# Minibinder design against a cytoplasmic protein from the Brucella/Ochrobactrum group

Target sequence: MIMKQTNIFDEFQISLLVRQHGWSNLLLVLPDSTHMTPVSDAYSNVVNDILACCHSAIENYQHTQPFYDEPGGSVWKLTPDPVMKHLVRIRIYDLSGKAGEYSDADLITPAVDFLAKRKHLLLNLMMELWRTRLLYADASFQKDRQEFPHHRFESIWNKWSQANIGCPFALPSR

Starting binder: MIRRFSFELGDKYILEYIFVPSEEVLSELEKIASENPGRILDLFLFRLSKKRYLINATLKKKS

Co-folded model of the target and the binder:
């Protein structure tokens, strides 16, 4: 049993700040704090990584997602609440080691630890990815990063819309 | 109803705040992208309520 004094935040914003030429940041704004997760797209596709987080929230399983910088980065751990099924625990751990890896020692004290409604997290992330898809159509944003994963994005969007977990939109037209 | 507010930010950029009903937010984002090719410096999206979104766009001024 895990008994914790973890805040439940209904008001939060995760923004994917897609910078030109292959740099991104995940900005998290909470009522009492902010956190910036820098991401180098040289090691990963940040969109695919966020899609994996979305998939875990849809299917309601624990997911650990590294976001690597050069060096360092962050690890996001998404854990379904074992009692309140509509909540997910979001922990963010800052990495201090070499680029592209982390250890159990990095995952001891989270820099960020809060509970959110799964449907609010999903709405926030999926809308950020919709917006990012539009930015990637500009060559200067696409340069030095992997292509936007259109097929996977559509697949996860379809799962979200069919899961009855807060998707207010019909499937986007092509 | 969509409400759009535009402000100049220096001599190079335009800052737009677009208040849009939730049912129109996806089409409005698509419209902004299609009408401003190569001009988008930033494009942010904020959910204000179940019924409203705010789109915040930073655009390069047309030459």
């Amino acid at each position: 049993m895990i008994m914790k004094q973890t805040n439940i935040f209904d008001e939060f914003q995760i923004s994917l700040l897609v910078r030109q030429h292959g740099w991104s940041n995940l900005l998290l704004v909470l009522p009492d704090s902010t956190h910036m997760t820098p991401v180098s797209d040289a090691y990963s596709n940040v969109v695919n990584d966020i899609l994996a987080c979305c998939h875990s929230a849809i299917e309601n399983y624990q997911h650990t997602q590294p976001f690597y910088d050069e060096p360092g980065g962050s690890v996001w751990k998404l854990t379904p609440d074992p009692v309140m099924k509509h909540l997910v625990r979001i922990r963010i751990y800052d990495l201090s080691g070499k680029a592209g890896e982390y250890s159990d020692a990095d995952l001891i004290t989270p820099a960020v630890d809060f509970l959110a409604k799964r449907k609010h997290l999903l709405l926030n992330l999926m809308m950020e990815l919709w917006r990012t898809r539009l930015l990637y159509a500009d060559a200067s944003f696409q340069k030095d990063r992997q292509e936007f994963p259109h097929h996977r994005f559509e697949s996860i969007w379809n799962k979200w819309s069919q899961a009855n977990i807060g998707c207010p939109f019909a499937l986007p037209s092509r | 109803m969509i409400r759009r507010f535009s402000f100049e930010l220096g001599d190079k950029y335009i800052l737009e705040y677009i208040f849009v009903p939730s049912e129109e937010v996806l089409s409005e984002l698509e419209k902004i992208a299609s009408e401003n090719p190569g001009r988008i410096l930033d494009l942010f999206l904020f959910r204000l309520s179940k019924k409203r979104y705010l789109i915040n766009a930073t655009l390069k001024k047309k030459s």

All structures and binding effects here are model predictions, and experiments might show something different.

## Round 1: Position 44

The starting binder served as the first parent, meaning the best design so far. It received lysine in place of Phe44, a third-strand residue that rested on target Leu17. The variant ranked far lower and could not be placed reliably on the target. A charged side chain is probably a poor partner for that leucine.

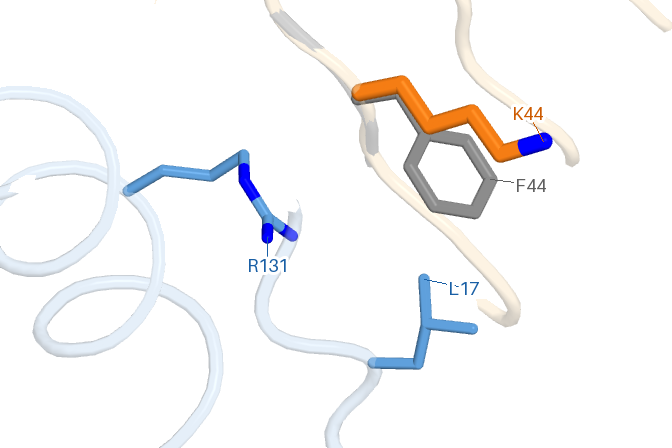
Lysine in place of Phe44, overlaid on the parent's pose near target Leu17 and Arg131, with the old side chain gray, the new orange and target residues blue. Dashes in these pictures mark polar contacts in a single prediction; the text goes by what most predictions agree on, which may be fewer bonds.

## Round 2: Position 30

Methionine went in place of Glu30, which lay against target Trp130 from the first helix and formed a salt bridge with target Arg133. This was predicted to weaken binding greatly, leaving the docking uncertain. The site may prefer a polar side chain, despite the neighboring tryptophan.

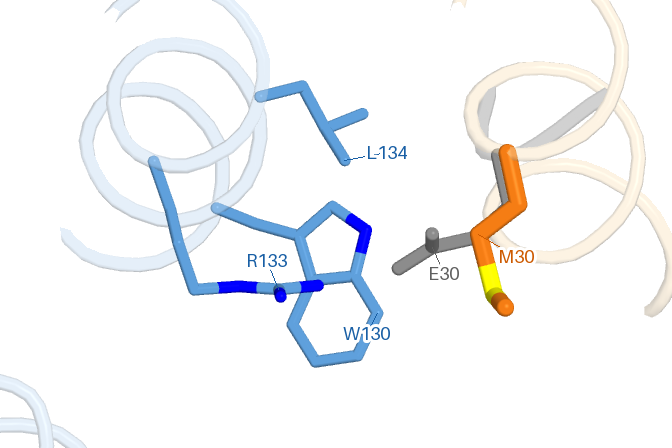
Methionine in place of Glu30, overlaid near target Trp130, Arg133 and Leu134.

## Round 3: Positions 43 and 44

Asparagine in place of Leu43 came with leucine in place of Phe44. Leu43 had leaned on target Arg131 and made a backbone hydrogen bond to it, while Phe44 covered target Leu17. The pair was expected to hurt badly, and no dependable complex emerged. Both substitutions reduced the strand's nonpolar surface, but their effects could not be separated.

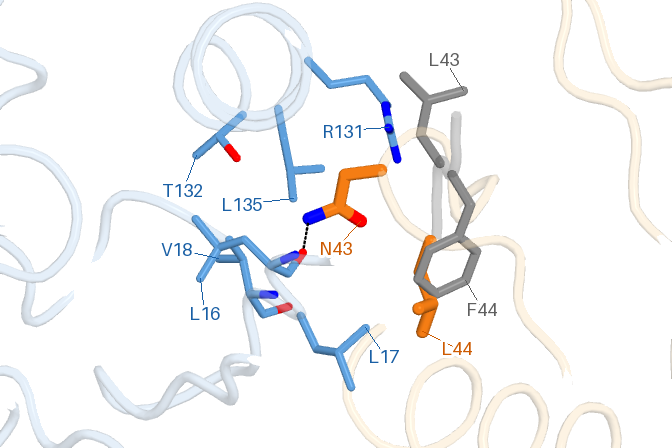
Asparagine in place of Leu43 and leucine in place of Phe44, with target Leu17, Arg131 and Leu135.

## Round 4: Position 33

The first helix received leucine in place of Ala33, whose methyl group met target Leu134. The variant was predicted to bind far more weakly, with no settled orientation. The helix may lie too close to the target here to admit a branched side chain.

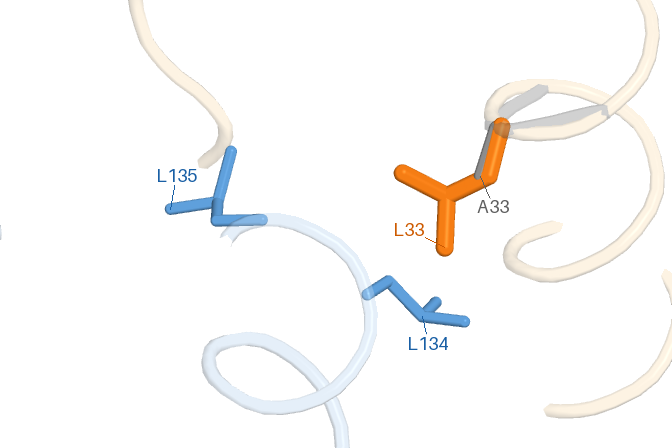
Leucine in place of Ala33, overlaid near target Leu134 and Leu135.

## Round 5: Position 53

On the fourth strand, histidine was tried in place of Tyr53, which contacted target Met127. It was predicted to diminish binding sharply, and its placement was unreliable. The smaller, more polar ring probably suited the methionine less well.

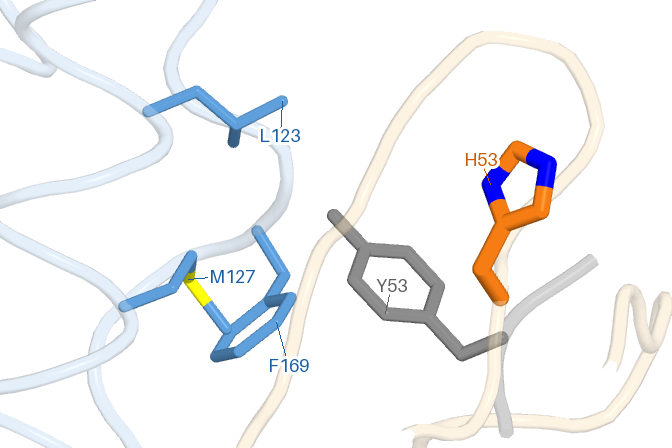
Histidine in place of Tyr53, with target Leu123, Met127 and Phe169.

## Round 6: Positions 40 and 53

This round combined tryptophan in place of Ile40, a loop residue grazing target Leu135 and Phe141, with leucine in place of Tyr53, the neighbor of target Met127. The design ranked much lower and had no trustworthy binding mode. Crowding at the loop, loss of the aromatic ring at 53, or both could have been responsible.

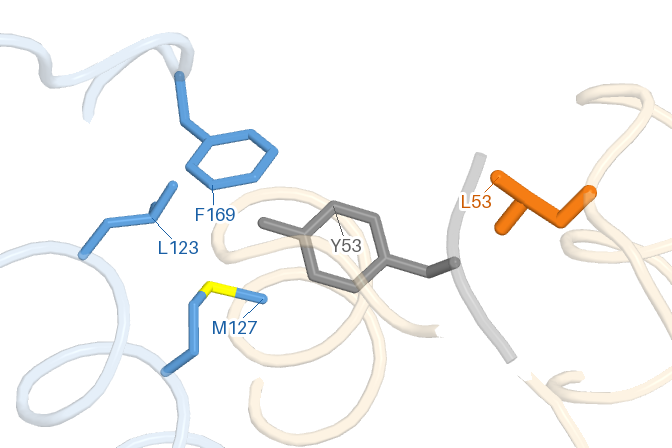
Leucine in place of Tyr53, overlaid near target Leu123, Met127 and Phe169.

## Round 7: Position 30

Leucine was put in place of Glu30, the partner of target Trp130 and Arg133. A large predicted weakening of binding followed, again with uncertain docking. As with methionine, a nonpolar side chain seemed unable to stand in for the acid.

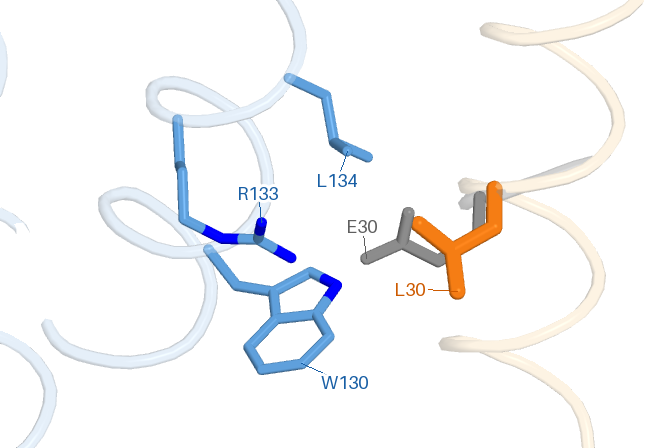
Leucine in place of Glu30, overlaid near target Trp130, Arg133 and Leu134.

## Round 8: Position 29

The first helix took methionine in place of Leu29, which only brushed target Trp130 and Leu134. The variant was predicted to bind more tightly and became the parent. Met29 lay against target Arg131, probably because its longer, flexible chain could reach the arginine's nonpolar stem. Binder Leu26 also gained contact with target Pro172. Glu30 lost its salt bridge to target Arg133, so that pairing appeared dispensable.

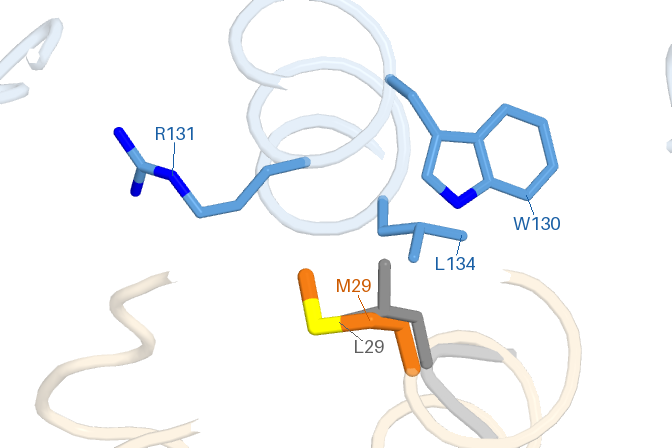
Methionine in place of Leu29, with target Trp130, Arg131 and Leu134.

## Round 9: Position 30

Glycine was tested in place of Glu30, now only lightly touching target Trp130, Leu134, Pro172 and Ser173. It was expected to hurt severely, and the model found no convincing pose. Such faint contacts did not explain the loss. Glycine may have destabilized the helix, although all three replacements also removed a negative charge.

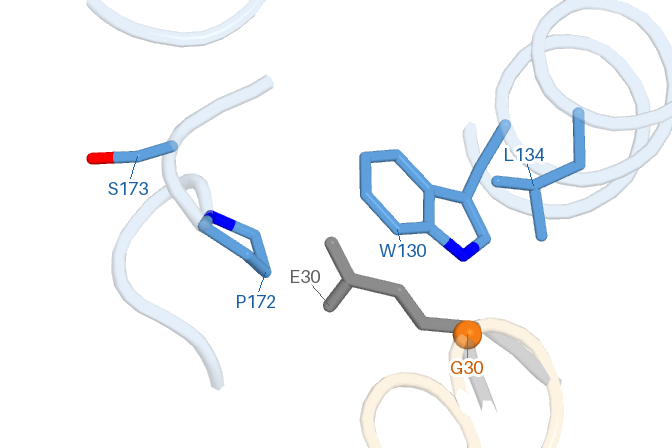
Glycine in place of Glu30, overlaid near target Trp130, Leu134, Pro172 and Ser173.

## Round 10: Position 47

The third strand received leucine in place of Arg47, which lay along target Leu123. This ranked far below the parent, with no reliable arrangement of the two chains. Although leucine is a natural partner for leucine, the site may need arginine's reach or its polar tip.

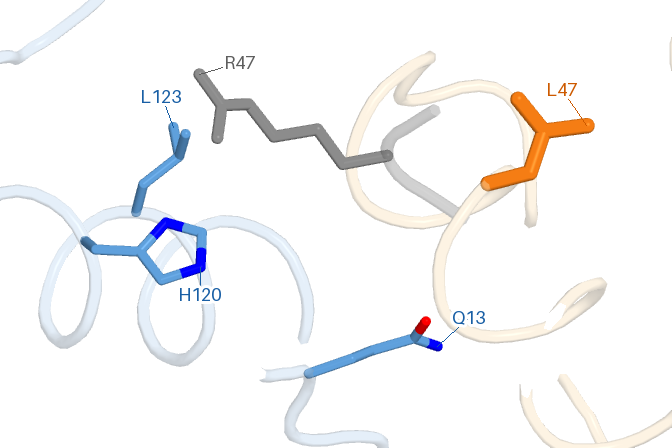
Leucine in place of Arg47, with target Gln13, His120 and Leu123.

## Round 11: Positions 43 and 47

Valine in place of Leu43 was paired with tyrosine in place of Arg47. In the parent, Leu43 touched target Leu135 and kept its backbone bond to target Arg131, while Arg47 met target Leu123. Binding was predicted to be much weaker, and the complex was poorly defined. Valine may have been too short, but losing the arginine could have been enough.

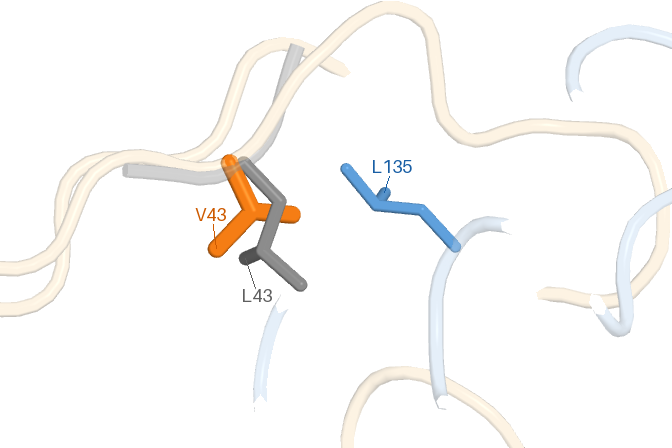
Valine in place of Leu43, overlaid near target Leu135.

## Round 12: Positions 23 and 53

Tyrosine went in place of Glu23, a first-helix residue without lasting target contact, and phenylalanine in place of Tyr53, which by now only skimmed target Leu123 and Met127. Together they were predicted to diminish binding greatly, leaving no credible pose. The old contacts offered no explanation, and neither substitution could be singled out from this round.

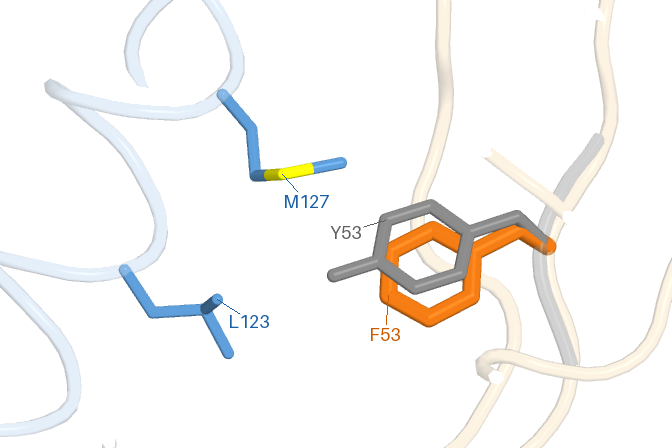
Phenylalanine in place of Tyr53, overlaid near target Leu123 and Met127.

## Round 13: Positions 41 and 47

The third strand received isoleucine in place of Leu41, which grazed target Phe141, and lysine in place of Arg47, which rested on target Leu123. The variant ranked much lower and could not be docked with confidence. Positive charge alone may not replace arginine's broad hydrogen-bonding group, though the isoleucine could also have contributed.

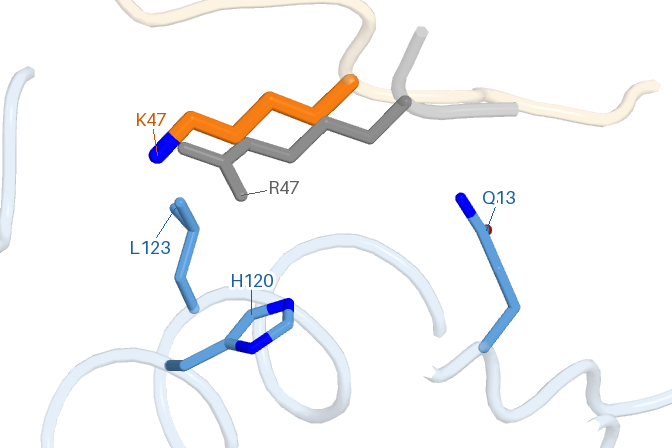
Lysine in place of Arg47, with target Gln13, His120 and Leu123.

## Round 14: Positions 22 and 26

Isoleucine was placed at two first-helix sites, in place of Ser22 and Leu26. Ser22 had scarcely reached target Phe169, whereas Leu26 nestled among target Met127, Trp130, Trp157, Phe169 and Pro172. The pair was predicted to strengthen binding, and both were carried forward.

Ile22 now met target Leu123 and Pro168. Ile26 kept the leucine's contacts except Pro172, and binder Val25 gained target Met127. Wider coverage of this hydrophobic patch was the likely benefit, although neither substitution was tested alone.

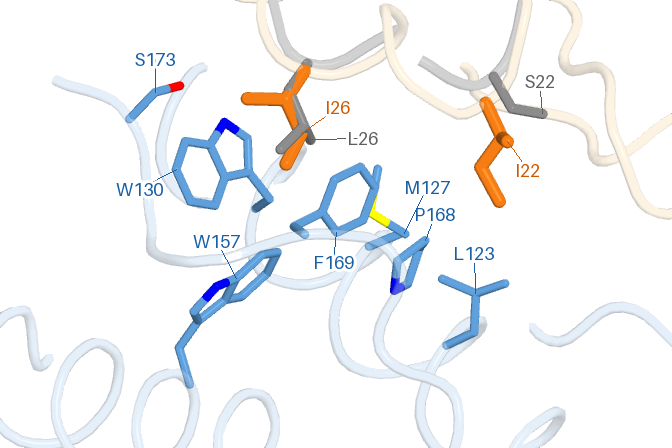
Isoleucine in place of Ser22 and Leu26, with target Leu123, Met127, Trp130, Trp157, Pro168 and Phe169.

## Round 15: Position 45

Phenylalanine was introduced in place of Leu45, a third-strand residue against target Met127. The variant was predicted to bind far more weakly. Phe45 retained that contact and added a backbone hydrogen bond to target Gln13, but binder Val25 lost target Phe169. The larger ring may have nudged the helix away from its patch.

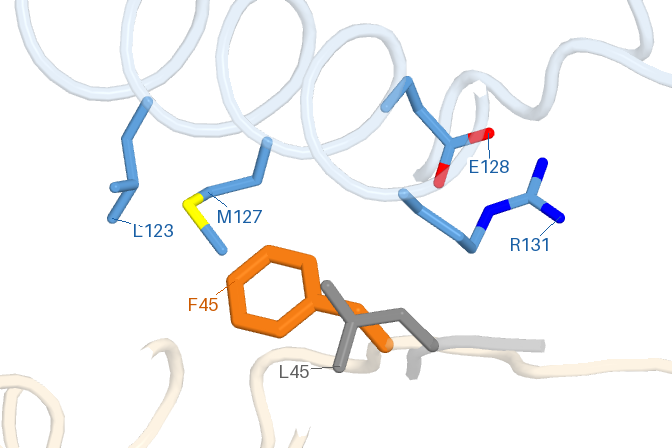
Phenylalanine in place of Leu45, with target Leu123, Met127, Glu128 and Arg131.

## Round 16: Positions 38 and 47

Serine in place of Gly38, a loop residue just touching target Asp138, accompanied methionine in place of Arg47, still against target Leu123. The combination was expected to hurt substantially and gave no dependable pose. Serine may have strained the loop, but every variant lacking Arg47 had fared poorly, suggesting a role for its guanidinium group.

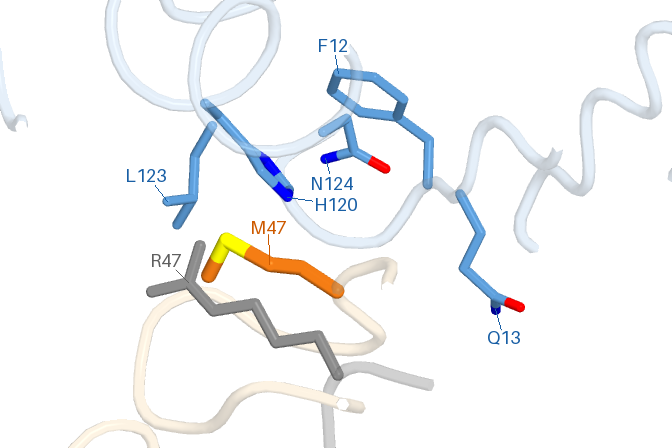
Methionine in place of Arg47, with target Gln13, His120, Leu123 and Asn124.

## Round 17: Position 43

The third strand took phenylalanine in place of Leu43, which contacted target Arg131 and Leu135 and made a backbone bond to the arginine. The substitution was predicted to boost binding, and this design became the parent. Phe43 preserved those interactions and also reached target Leu134. Its broad ring probably filled space that leucine had left open, consistent with the poor showing of the pairs containing asparagine or valine here.

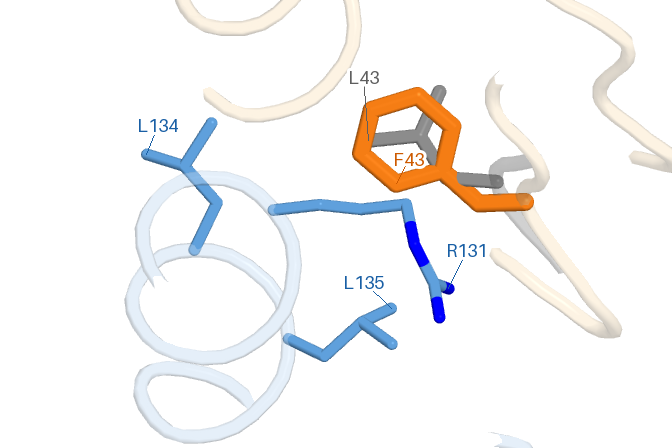
Phenylalanine in place of Leu43, with target Arg131, Leu134 and Leu135.

## Round 18: Positions 32 and 51

Valine went in place of Ile32 in the first helix, and arginine in place of Lys51 in a loop. Neither original residue had persistent target contact. The variant ranked about level with the parent, which was retained. The new side chains also stayed off the interface, probably explaining the tie, although binder Arg47 gained a backbone hydrogen bond to target Gln13.

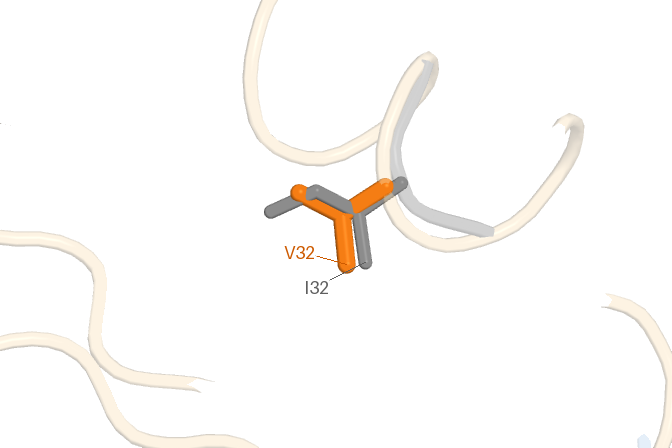
Valine in place of Ile32, with no target residue close enough to be drawn.

## Round 19: Position 53

Phenylalanine was tried alone in place of Tyr53, which lightly touched target Leu123 and Met127. Predicted binding was essentially unchanged, so the parent stayed. Phe53 settled against target Leu123, and binder Arg47 again gained the backbone bond to target Gln13. The hydroxyl therefore seemed unnecessary. This pointed to Tyr23 as the likelier problem in round 12, though the parent had changed since then.

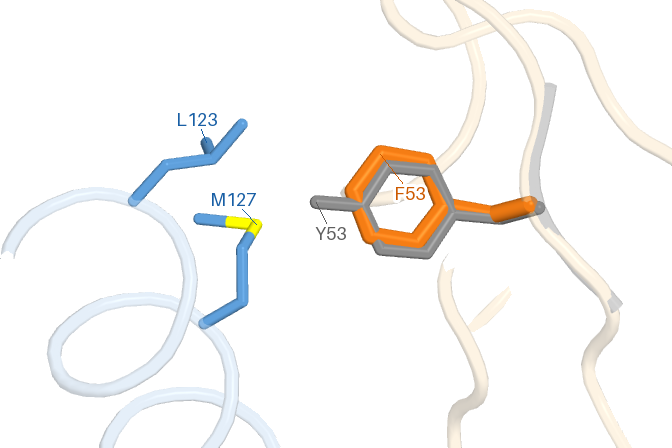
Phenylalanine in place of Tyr53, with target Leu123 and Met127.

## The best design

The round 17 design was the best overall, carrying Ile22, Ile26, Met29 and Phe43. It ranked far higher than the starting binder, and its interface was predicted with confidence.

Final sequence: MIRRFSFELGDKYILEYIFVPIEEVISEMEKIASENPGRILDFFLFRLSKKRYLINATLKKKS

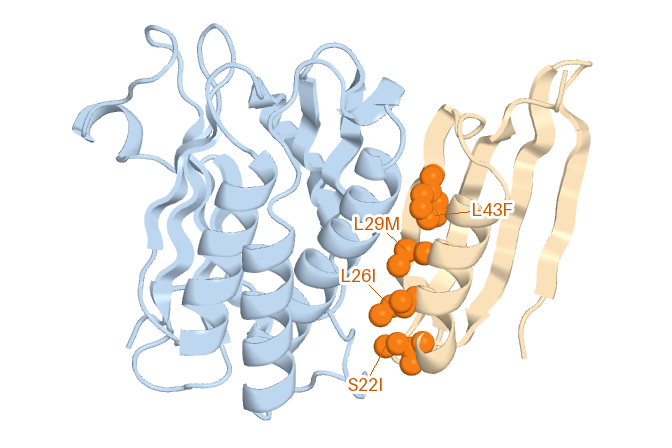
The final complex, with the target pale blue, the binder pale orange and side chains that differ from the start as orange spheres.

## What this target wants from a binder

The predictions favor a largely nonpolar face built from the binder's first helix and third strand. On the helix, branched aliphatic residues at 22, 25 and 26 together cover target Leu123, Met127, Trp130, Trp157, Pro168 and Phe169. Flexible methionine at 29 reaches target Trp130 and Arg131, while small alanine at 33 fits against target Leu134.

On the strand, the predictions favor phenylalanine at 43 against target Arg131, Leu134 and Leu135, phenylalanine at 44 on target Leu17, and leucine at 45 on target Met127. Arginine at 47 both lies along target Leu123 and hydrogen-bonds to target His120. Backbone hydrogen bonds link binder Gly38, Phe43 and Leu45 to target Asp138, Arg131 and Gln13, respectively. Position 53 accepts tyrosine or phenylalanine.

The predictions argue against extra bulk at binder positions 33 and 45, lysine at 44, histidine at 53, and replacing Glu30 or Arg47. Glutamate at 30 was preferred even without its salt bridge, so a light contact is no guarantee that a residue can be changed safely.